The target is molybdenum cofactor biosynthesis protein MoaB from Desulfurella.

Target sequence: MKFAVITLSDKGYSKERQDLTGPALIDFIQKNLNDMDLAYYTVIPDDKEMLKKELIELSDNNIDLIVTNGSTGIAPRDIAPDVTLELIEKRLFGFEEVMRLKSFEKTSTAIVSRACVGTRKNSLIINVPGSPKAAIENISVVLGAIEHTIKKLQGDQTPCASV

Starting minibinder: GELRERRERGGRAFMELYVRNIAYFRENREAFERDPELLEALRAMKRSSKVLLKQLPFASPEEKEEMSRLLEEFRREAEEVVEEVERQ

Computed backbone of the complex, before any changes:
Amino acid sequence: MKFAVITLSDKGYSKERQDLTGPALIDFIQKNLNDMDLAYYTVIPDDKEMLKKELIELSDNNIDLIVTNGSTGIAPRDIAPDVTLELIEKRLFGFEEVMRLKSFEKTSTAIVSRACVGTRKNSLIINVPGSPKAAIENISVVLGAIEHTIKKLQGDQTPCASV
Amino acid sequence: GELRERRERGGRAFMELYVRNIAYFRENREAFERDPELLEALRAMKRSSKVLLKQLPFASPEEKEEMSRLLEEFRREAEEVVEEVERQ
Repeated sequence: MKFAVITLSDKGYSKERQDLTGPALIDFIQKNLNDMDLAYYTVIPDDKEMLKKELIELSDNNIDLIVTNGSTGIAPRDIAPDVTLELIEKRLFGFEEVMRLKSFEKTSTAIVSRACVGTRKNSLIINVPGSPKAAIENISVVLGAIEHTIKKLQGDQTPCASV
Repeated sequence: GELRERRERGGRAFMELYVRNIAYFRENREAFERDPELLEALRAMKRSSKVLLKQLPFASPEEKEEMSRLLEEFRREAEEVVEEVERQ
């Protein structure tokens, strides 16, 4: 299976700040999910059109897992959930709920997060928070369901040679 | 194809970020020793460095050799920090 990581960070994009979250996610995913190959990594600003382009291109090219980090709150430039919600075909409320509930156990402000999880074509798209610790905690909560979800999503995508 | 080209761009972006992050670590070593989040990020970088070269099939033998030396030095330096903190 193939995955992509997109970091949304104005300062990461301008190179005023390092992105330590992207590498942390890549390591965690490759270590904890079987046969996951990194297909794409990028840092973009908190920009709707740039994120939309990335998500469309990745899902159009059958990337199995797309993880975005950052831009999940309510600040004026926080846009990842808005773009994701606009693009997904099926929303996975259970992923969102468990991630938020487990985060709430650590801090009451977790309920400010608007992180979205859903599918587009053959791709699973997961928003996670922007810090290395929070991103890993969120992805770990749903880790056991990721492979099953991707396989189930793609079970209906087998080419029909008889058609 | 298109996926192969995207994978090459992603691999180069990842390599360039890694070089920047190693420089940041070297300039800010004490912060990584004192901040648990930075320390955990350092552990992740050390582990993912072992597979970084697999993401660079487009790189010349010379580029791969230079990157391999940088990653080996980084892993040694990162391990020293992790071990020092764990002793405390």

None of these binders has been made or tested, and all structures and binding effects are predictions.

The first design applies S48A to the starting binder, our initial template. S48, in the second helix, rests against target D27. With this substitution, the binder is predicted to bind far less readily. No reliable placement emerges for it, which leaves the cause uncertain, although a small polar group may suit the acidic neighbor better than a methyl does.

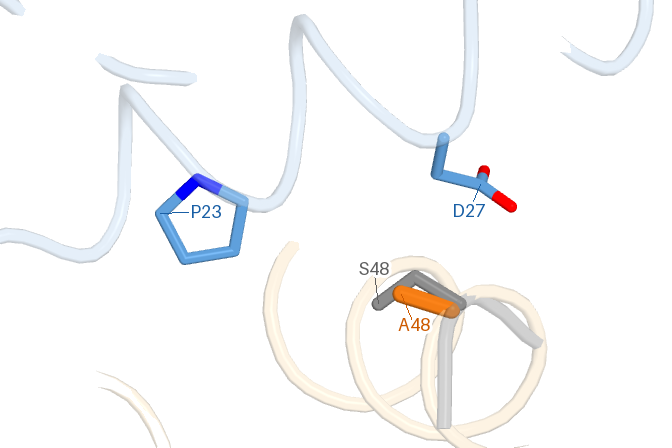
S48A near target P23 and D27, with the variant overlaid on the earlier pose, the old side chain gray, the new one orange and target residues blue. These views use one predicted model apiece and draw its polar contacts as dashes; the discussion ignores those that don't recur across predictions.

A44K lengthens a second-helix residue that touches target A24 and D27. Once it is included, binding is expected to fall sharply relative to the template. The complex cannot be modelled with confidence. Lysine might seem a natural partner for D27, but a nearby opposite charge is evidently not enough in this sequence.

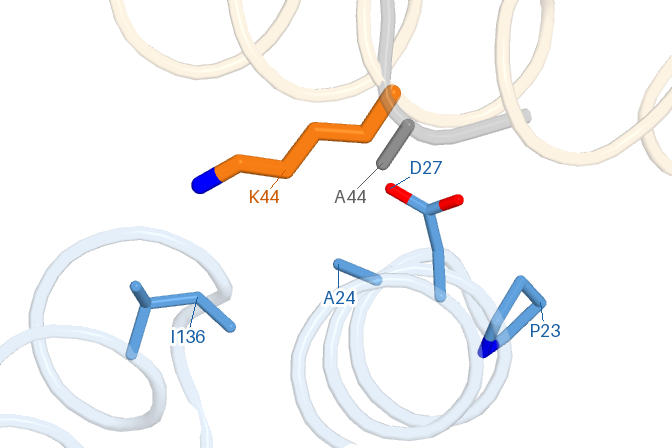
A44K with target P23, A24, D27 and I136.

L17M alters the first helix, where L17 lies against target D19, P23 and Y41. Upon this substitution, the modelled complex forms far more readily. M17 keeps P23 and Y41 but leaves D19, while binder S48 reaches target I26. Unbranched, flexible methionine may fit the two rings more comfortably than leucine while keeping nonpolar bulk away from the aspartate. This design becomes the template.

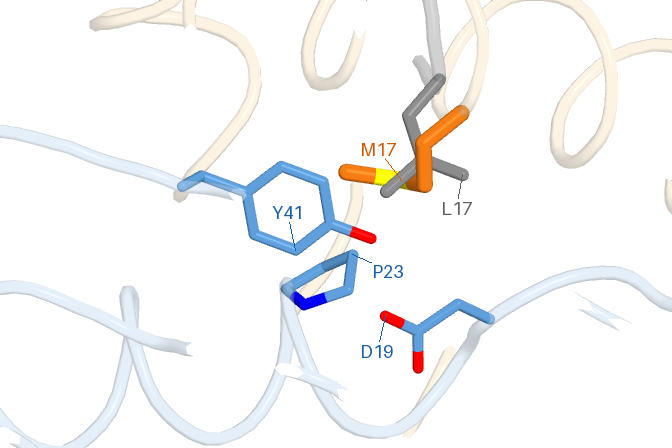
L17M with target D19, P23 and Y41.

E16D shortens a first-helix side chain that forms a salt bridge with target K15. Relative to the template, it leaves the predicted association about the same. D16 makes the same bridge, suggesting that this loop lysine can accommodate either length of acid. The template keeps E16.

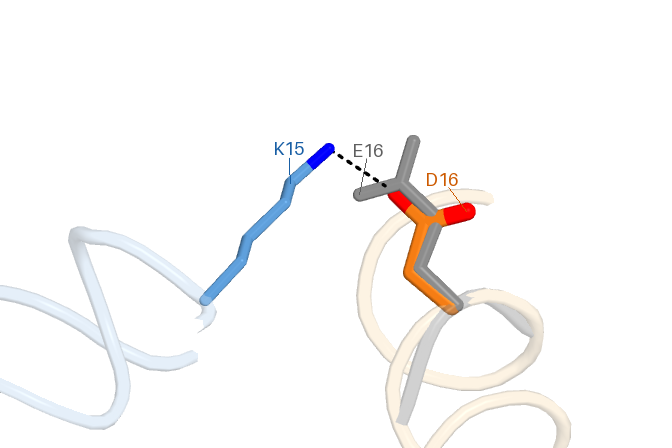
E16D with target K15.

The next design combines E16D, N21Q, A44K and V51T. In the template, E16 pairs with target K15, N21 hydrogen-bonds to the backbone of target D19, A44 touches target A24 and D27, and V51 grazes target I26 and Q30. Carrying all four, the binder is predicted to bind much less readily. Its position on the target is unresolved. A44K was already unfavorable alone, but the other substitutions may contribute.

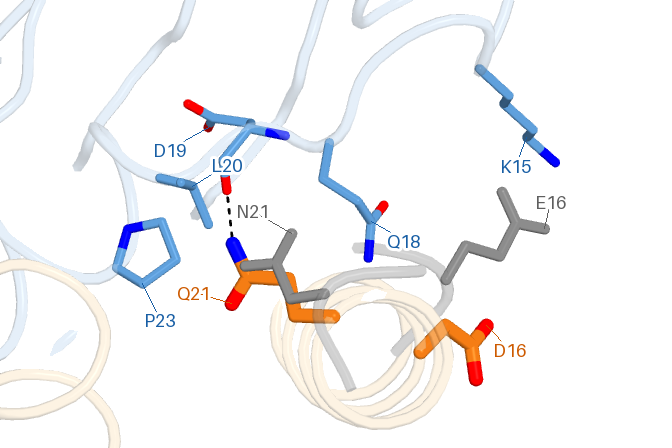
N21Q and E16D with target K15, Q18, D19, L20 and P23.

R6L and R43K come next. R6, early in the first helix, lies against target Y40, whereas R43 has no lasting contact. With the pair in place, binding is expected to stay roughly level with the template. L6 meets target Y40, E57 and L58, K43 remains unengaged, and binder R7 gains a salt bridge to target D37. However, the bridges from binder E16 to target K15 and binder E37 to target K133 disappear. Gains and losses may cancel, and neither substitution is kept for now.

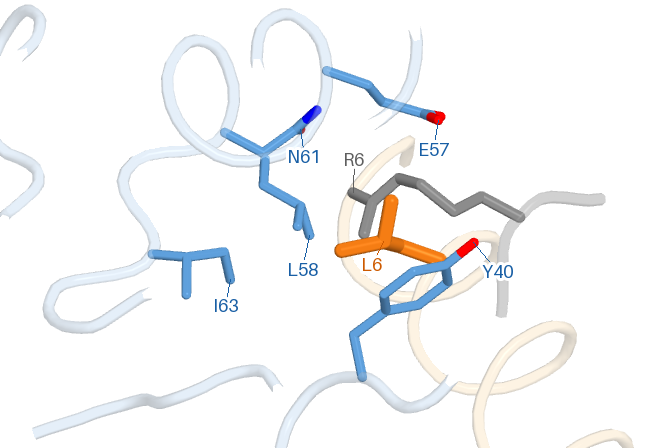
R6L with target Y40, E57, L58, N61 and I63.

N21E puts an acid in place of the first-helix amide that bonds to the backbone of target D19. Upon this change, the complex is predicted to form far less readily. The model offers no dependable arrangement to inspect. A charged glutamate cannot donate a hydrogen bond as asparagine can, and it may also be repelled by D19.

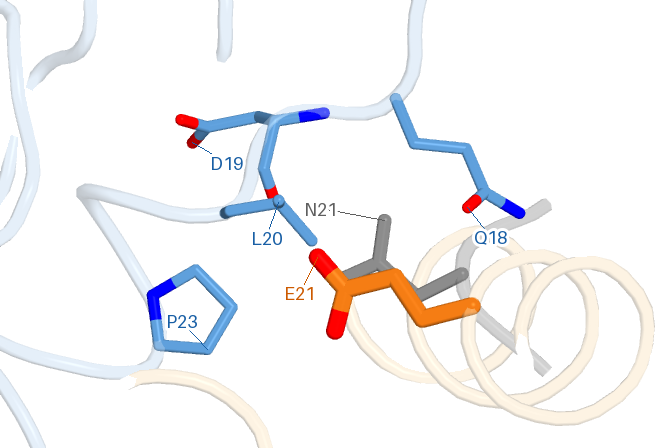
N21E with target Q18, D19, L20 and P23.

F14Y adds a hydroxyl to the first-helix ring nestled among target I26, L38 and Y41. Compared with the template, it greatly weakens the predicted association. Y14 keeps those neighbors, but binder M45 loses target P23 and binder S48 loses target I26. The hydroxyl is probably hard to accommodate in this nonpolar patch and may nudge the second helix away.

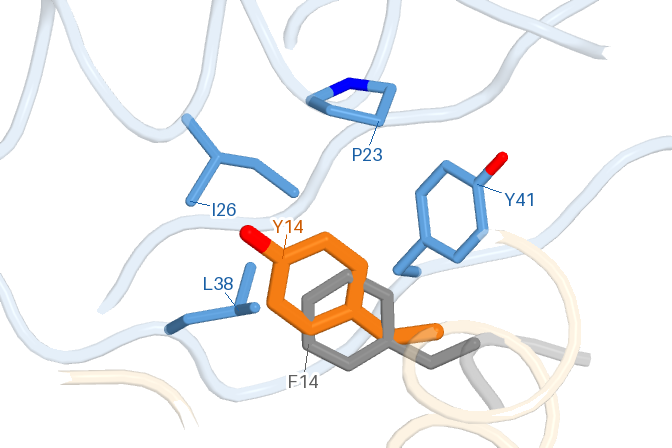
F14Y with target P23, I26, L38 and Y41.

A13V and E16K change a residue touching target Y41 and the acid paired with target K15. So modified, the binder is expected to bind much less readily. No trustworthy complex is obtained. Lysine would turn an attraction to K15 into a repulsion, and β-branched valine is less suited to a helix than alanine, but their effects cannot be separated.

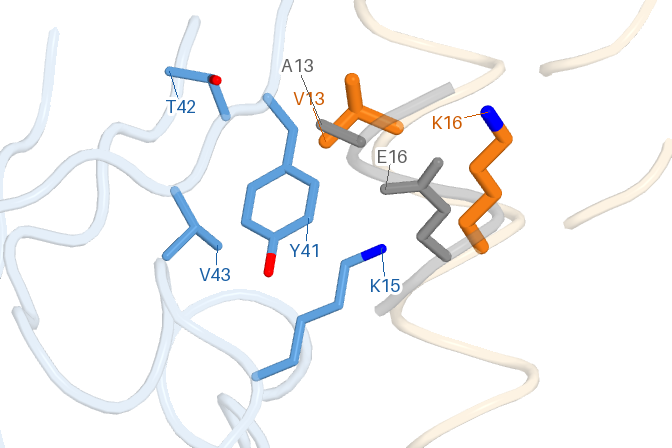
A13V and E16K with target K15, Y41, T42 and V43.

G10F and R47Y introduce an aromatic ring into each helix. G10 only brushes target Y40 and Y41, while R47 forms a salt bridge with target D27 and sits near the like charge of target K31. Once both are included, predicted binding drops far below that of the template. The binder's placement is uncertain. One possibility is that glycine allows a close approach to the target strand that phenylalanine obstructs, though R47Y may also matter.

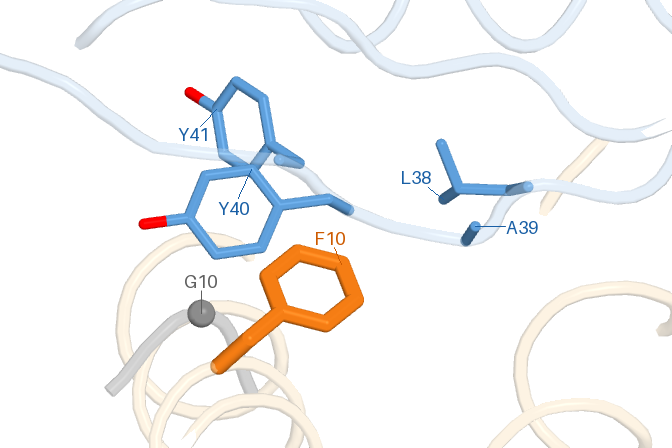
G10F with target L38, A39, Y40 and Y41.

G10W is then paired with F14M, changing the glycine beside target Y40 and Y41 and the ring among target I26, L38 and Y41. Upon these substitutions, the modelled complex forms far less readily. The binder shifts: W10 reaches target Y40, E57, L58, N61 and I63, and M14 lies along target L38 to Y41, away from I26. Binder R6 and A13 lose target Y40 and Y41, respectively. A large residue can collect new neighbors while apparently displacing a better overall fit.

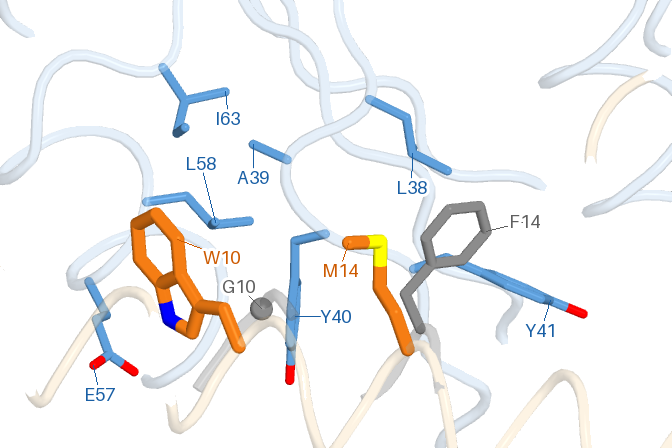
G10W and F14M with target L38, A39, Y40, Y41, E57, L58 and I63, the old binder overlaid on the new pose.

Y24G removes a first-helix ring that rests on target Q18, and A44F adds one beside target A24 and D27. Relative to the template, the pair severely weakens the computed association. No convincing binding mode is found. Glycine gives up the Q18 contact and may loosen the helix, while rigid phenylalanine may fit poorly beside D27. Either could be responsible.

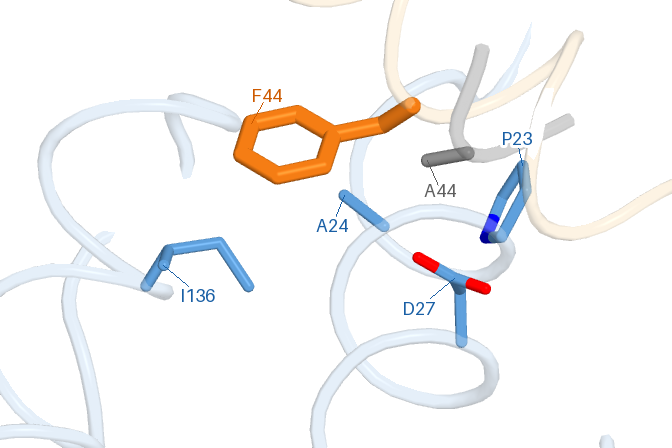
A44F with target P23, A24, D27 and I136.

The following design carries R6L, M45L, R47G and Q55N. R6 touches target Y40, M45 touches target P23, and R47 bridges to target D27 near K31. Q55, in a loop, contacts target L38 and hydrogen-bonds to its backbone. With these substitutions, the binder is predicted to bind more readily.

L6 now sits among target Y40, E57, L58 and N61, and binder R7 bonds to target D37 and the L38 backbone. L45 retains P23, and N55 retains L38 without the hydrogen bond. G47 gives up the salt bridge but also removes a positive charge near K31. Since R6L made little difference alongside R43K, the gain may depend on the combination. All four enter the template.

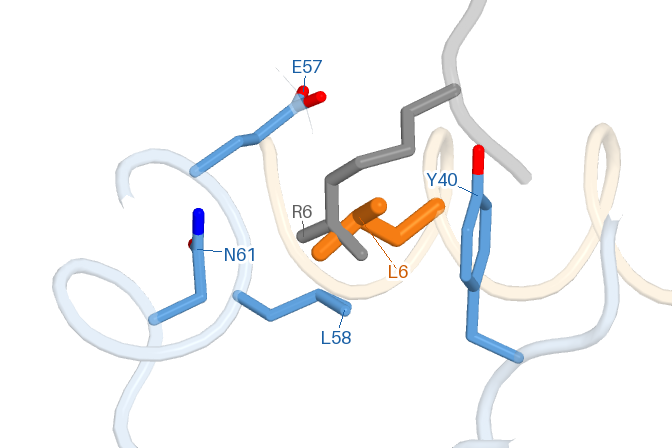
R6L with target Y40, E57, L58 and N61.

E2Y and L6F both lie near the binder's N-terminus, where E2 skims target N61 and L6 touches target Y40, E57, L58 and N61. Once they are included, binding is expected to decrease from the template's level. Y2 remains peripheral and F6 loses N61. Binder L3 also leaves target K2, and binder R7 loses its bonds to target D37 and L38, suggesting that the added bulk unseats this end of the helix.

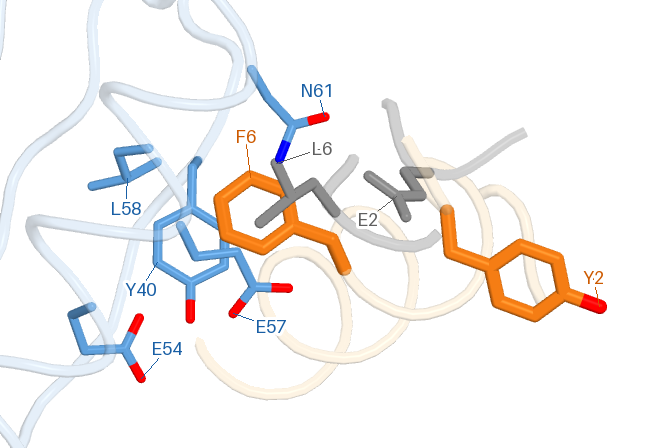
L6F and E2Y with target Y40, E54, E57, L58 and N61.

Another design joins L6F, at that same site beside target Y40, with A13V, next to target Y41. Upon this pairing, the complex is predicted to form less readily. V13 adds a contact with target T42, but F6 again loses N61, and binder L3 and R7 suffer the same losses. The repeated pattern points to the shared phenylalanine, although it has not been tried alone.

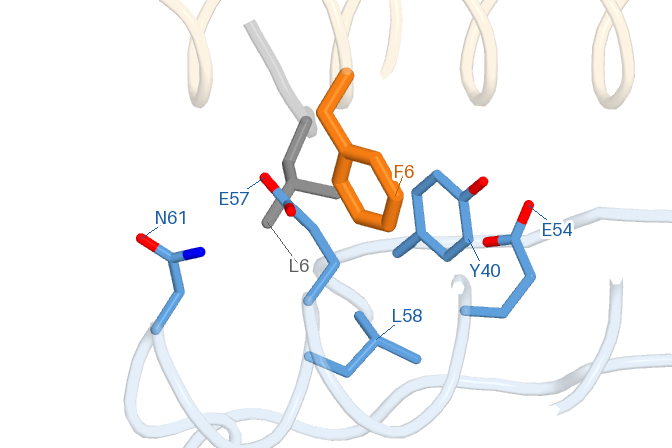
L6F with target Y40, E54, E57, L58 and N61.

L3I, N21Q, L38F and G47L span both helices. Binder L3 touches target K2, N21 bonds to the target D19 backbone, binder L38 grazes target L20, and G47 lies at the edge of target D27 and K31. Against the template, this set greatly weakens the predicted association. I3 keeps K2, and Q21 keeps its bond while also engaging target Q18, but F38 and L47 contribute little contact. Binder R7, E37 and A44 lose interactions with target L38, K133 and A24, respectively. These scattered losses single out no one substitution.

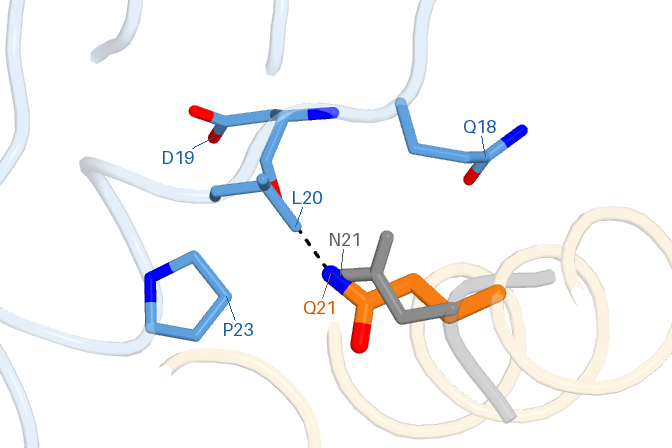
N21Q with target Q18, D19, L20 and P23.

R7L, G10V, A13G and M17V remodel one face of the first helix. R7 engages target D37, L38 and A39, G10 lies close to target Y40 and Y41, A13 touches target Y41, and M17 covers target P23 and Y41. With this face altered, the binder is expected to bind far less readily. It cannot be positioned reliably. Leucine cannot make arginine's polar bonds, valine may crowd position 10, and glycine may destabilize the helix, so several causes are plausible.

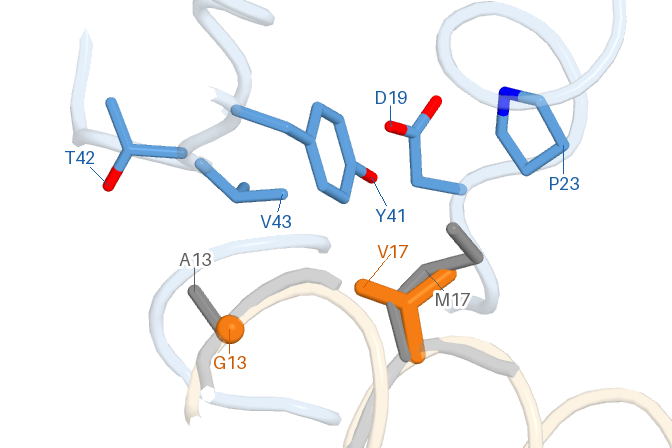
M17V and A13G with target D19, P23, Y41, T42 and V43.

M17T and A44K change the methionine against target P23 and Y41 and the alanine against target A24 and D27. Once both are included, binding is expected to increase relative to the template. T17 keeps both neighbors and adds a hydrogen bond to Y41. K44 keeps A24 and D27 and extends to target F28 and I136, presumably using its long hydrocarbon stem, as no salt bridge with D27 appears. Binder F14 gains target P23, N21 gains target L20, and E37 regains its bridge to target K133.

A44K was strongly unfavorable in earlier sequences, so its effect seems to depend on context. The smaller residue at 17 or the intervening template changes may let the helices settle differently. Both substitutions are kept.

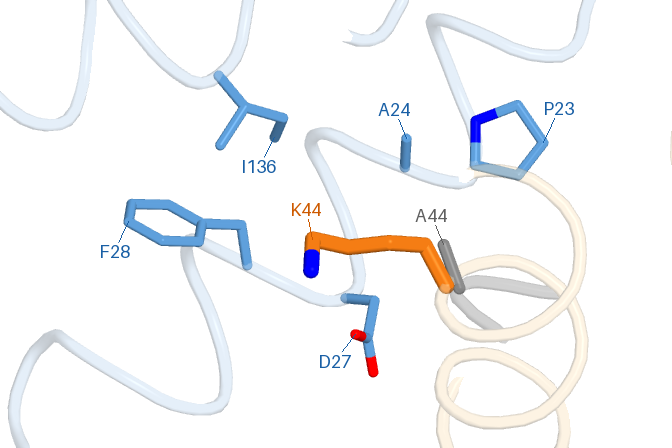
A44K with target P23, A24, D27, F28 and I136.

This design is the best overall and is predicted to bind far better than the starting binder, with a confidently modelled interface. It carries R6L, L17T, A44K, M45L, R47G and Q55N.

Final sequence: GELRELRERGGRAFMETYVRNIAYFRENREAFERDPELLEALRKLKGSSKVLLKNLPFASPEEKEEMSRLLEEFRREAEEVVEEVERQ

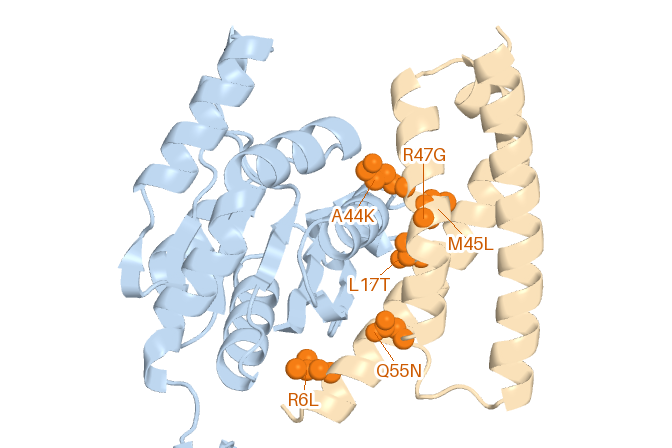
The final complex, with the target pale blue, the binder pale orange and side chains that differ from the start as orange spheres.

For this target, the predictions favor a nonpolar center built on binder F14, which meets target P23, I26, L38 and Y41, supported by binder L45 and V51. Binder position 17 covers target P23 and Y41: methionine is much preferred to leucine, and threonine, in the company of K44, adds a hydrogen bond. At binder position 6, leucine appears to suit target Y40 and L58 better than phenylalanine.

Around that center, they favor binder R7 against target D37 and the L38 backbone, an amide at binder position 21 for the target D19 backbone, serine at 48 beside target D27, and E37 opposite target K133. Binder K44 can reach target F28 and I136, but is favored only with the accompanying substitutions.

The predictions argue against tyrosine at binder position 14, glutamate at 21 and alanine at 48, each strongly unfavorable alone. Less directly, they discourage lysine at 16 and enlarging G10, both tried only in combinations. Above all, they favor side chains that keep both helices seated, since a new local contact can come at the cost of interactions elsewhere.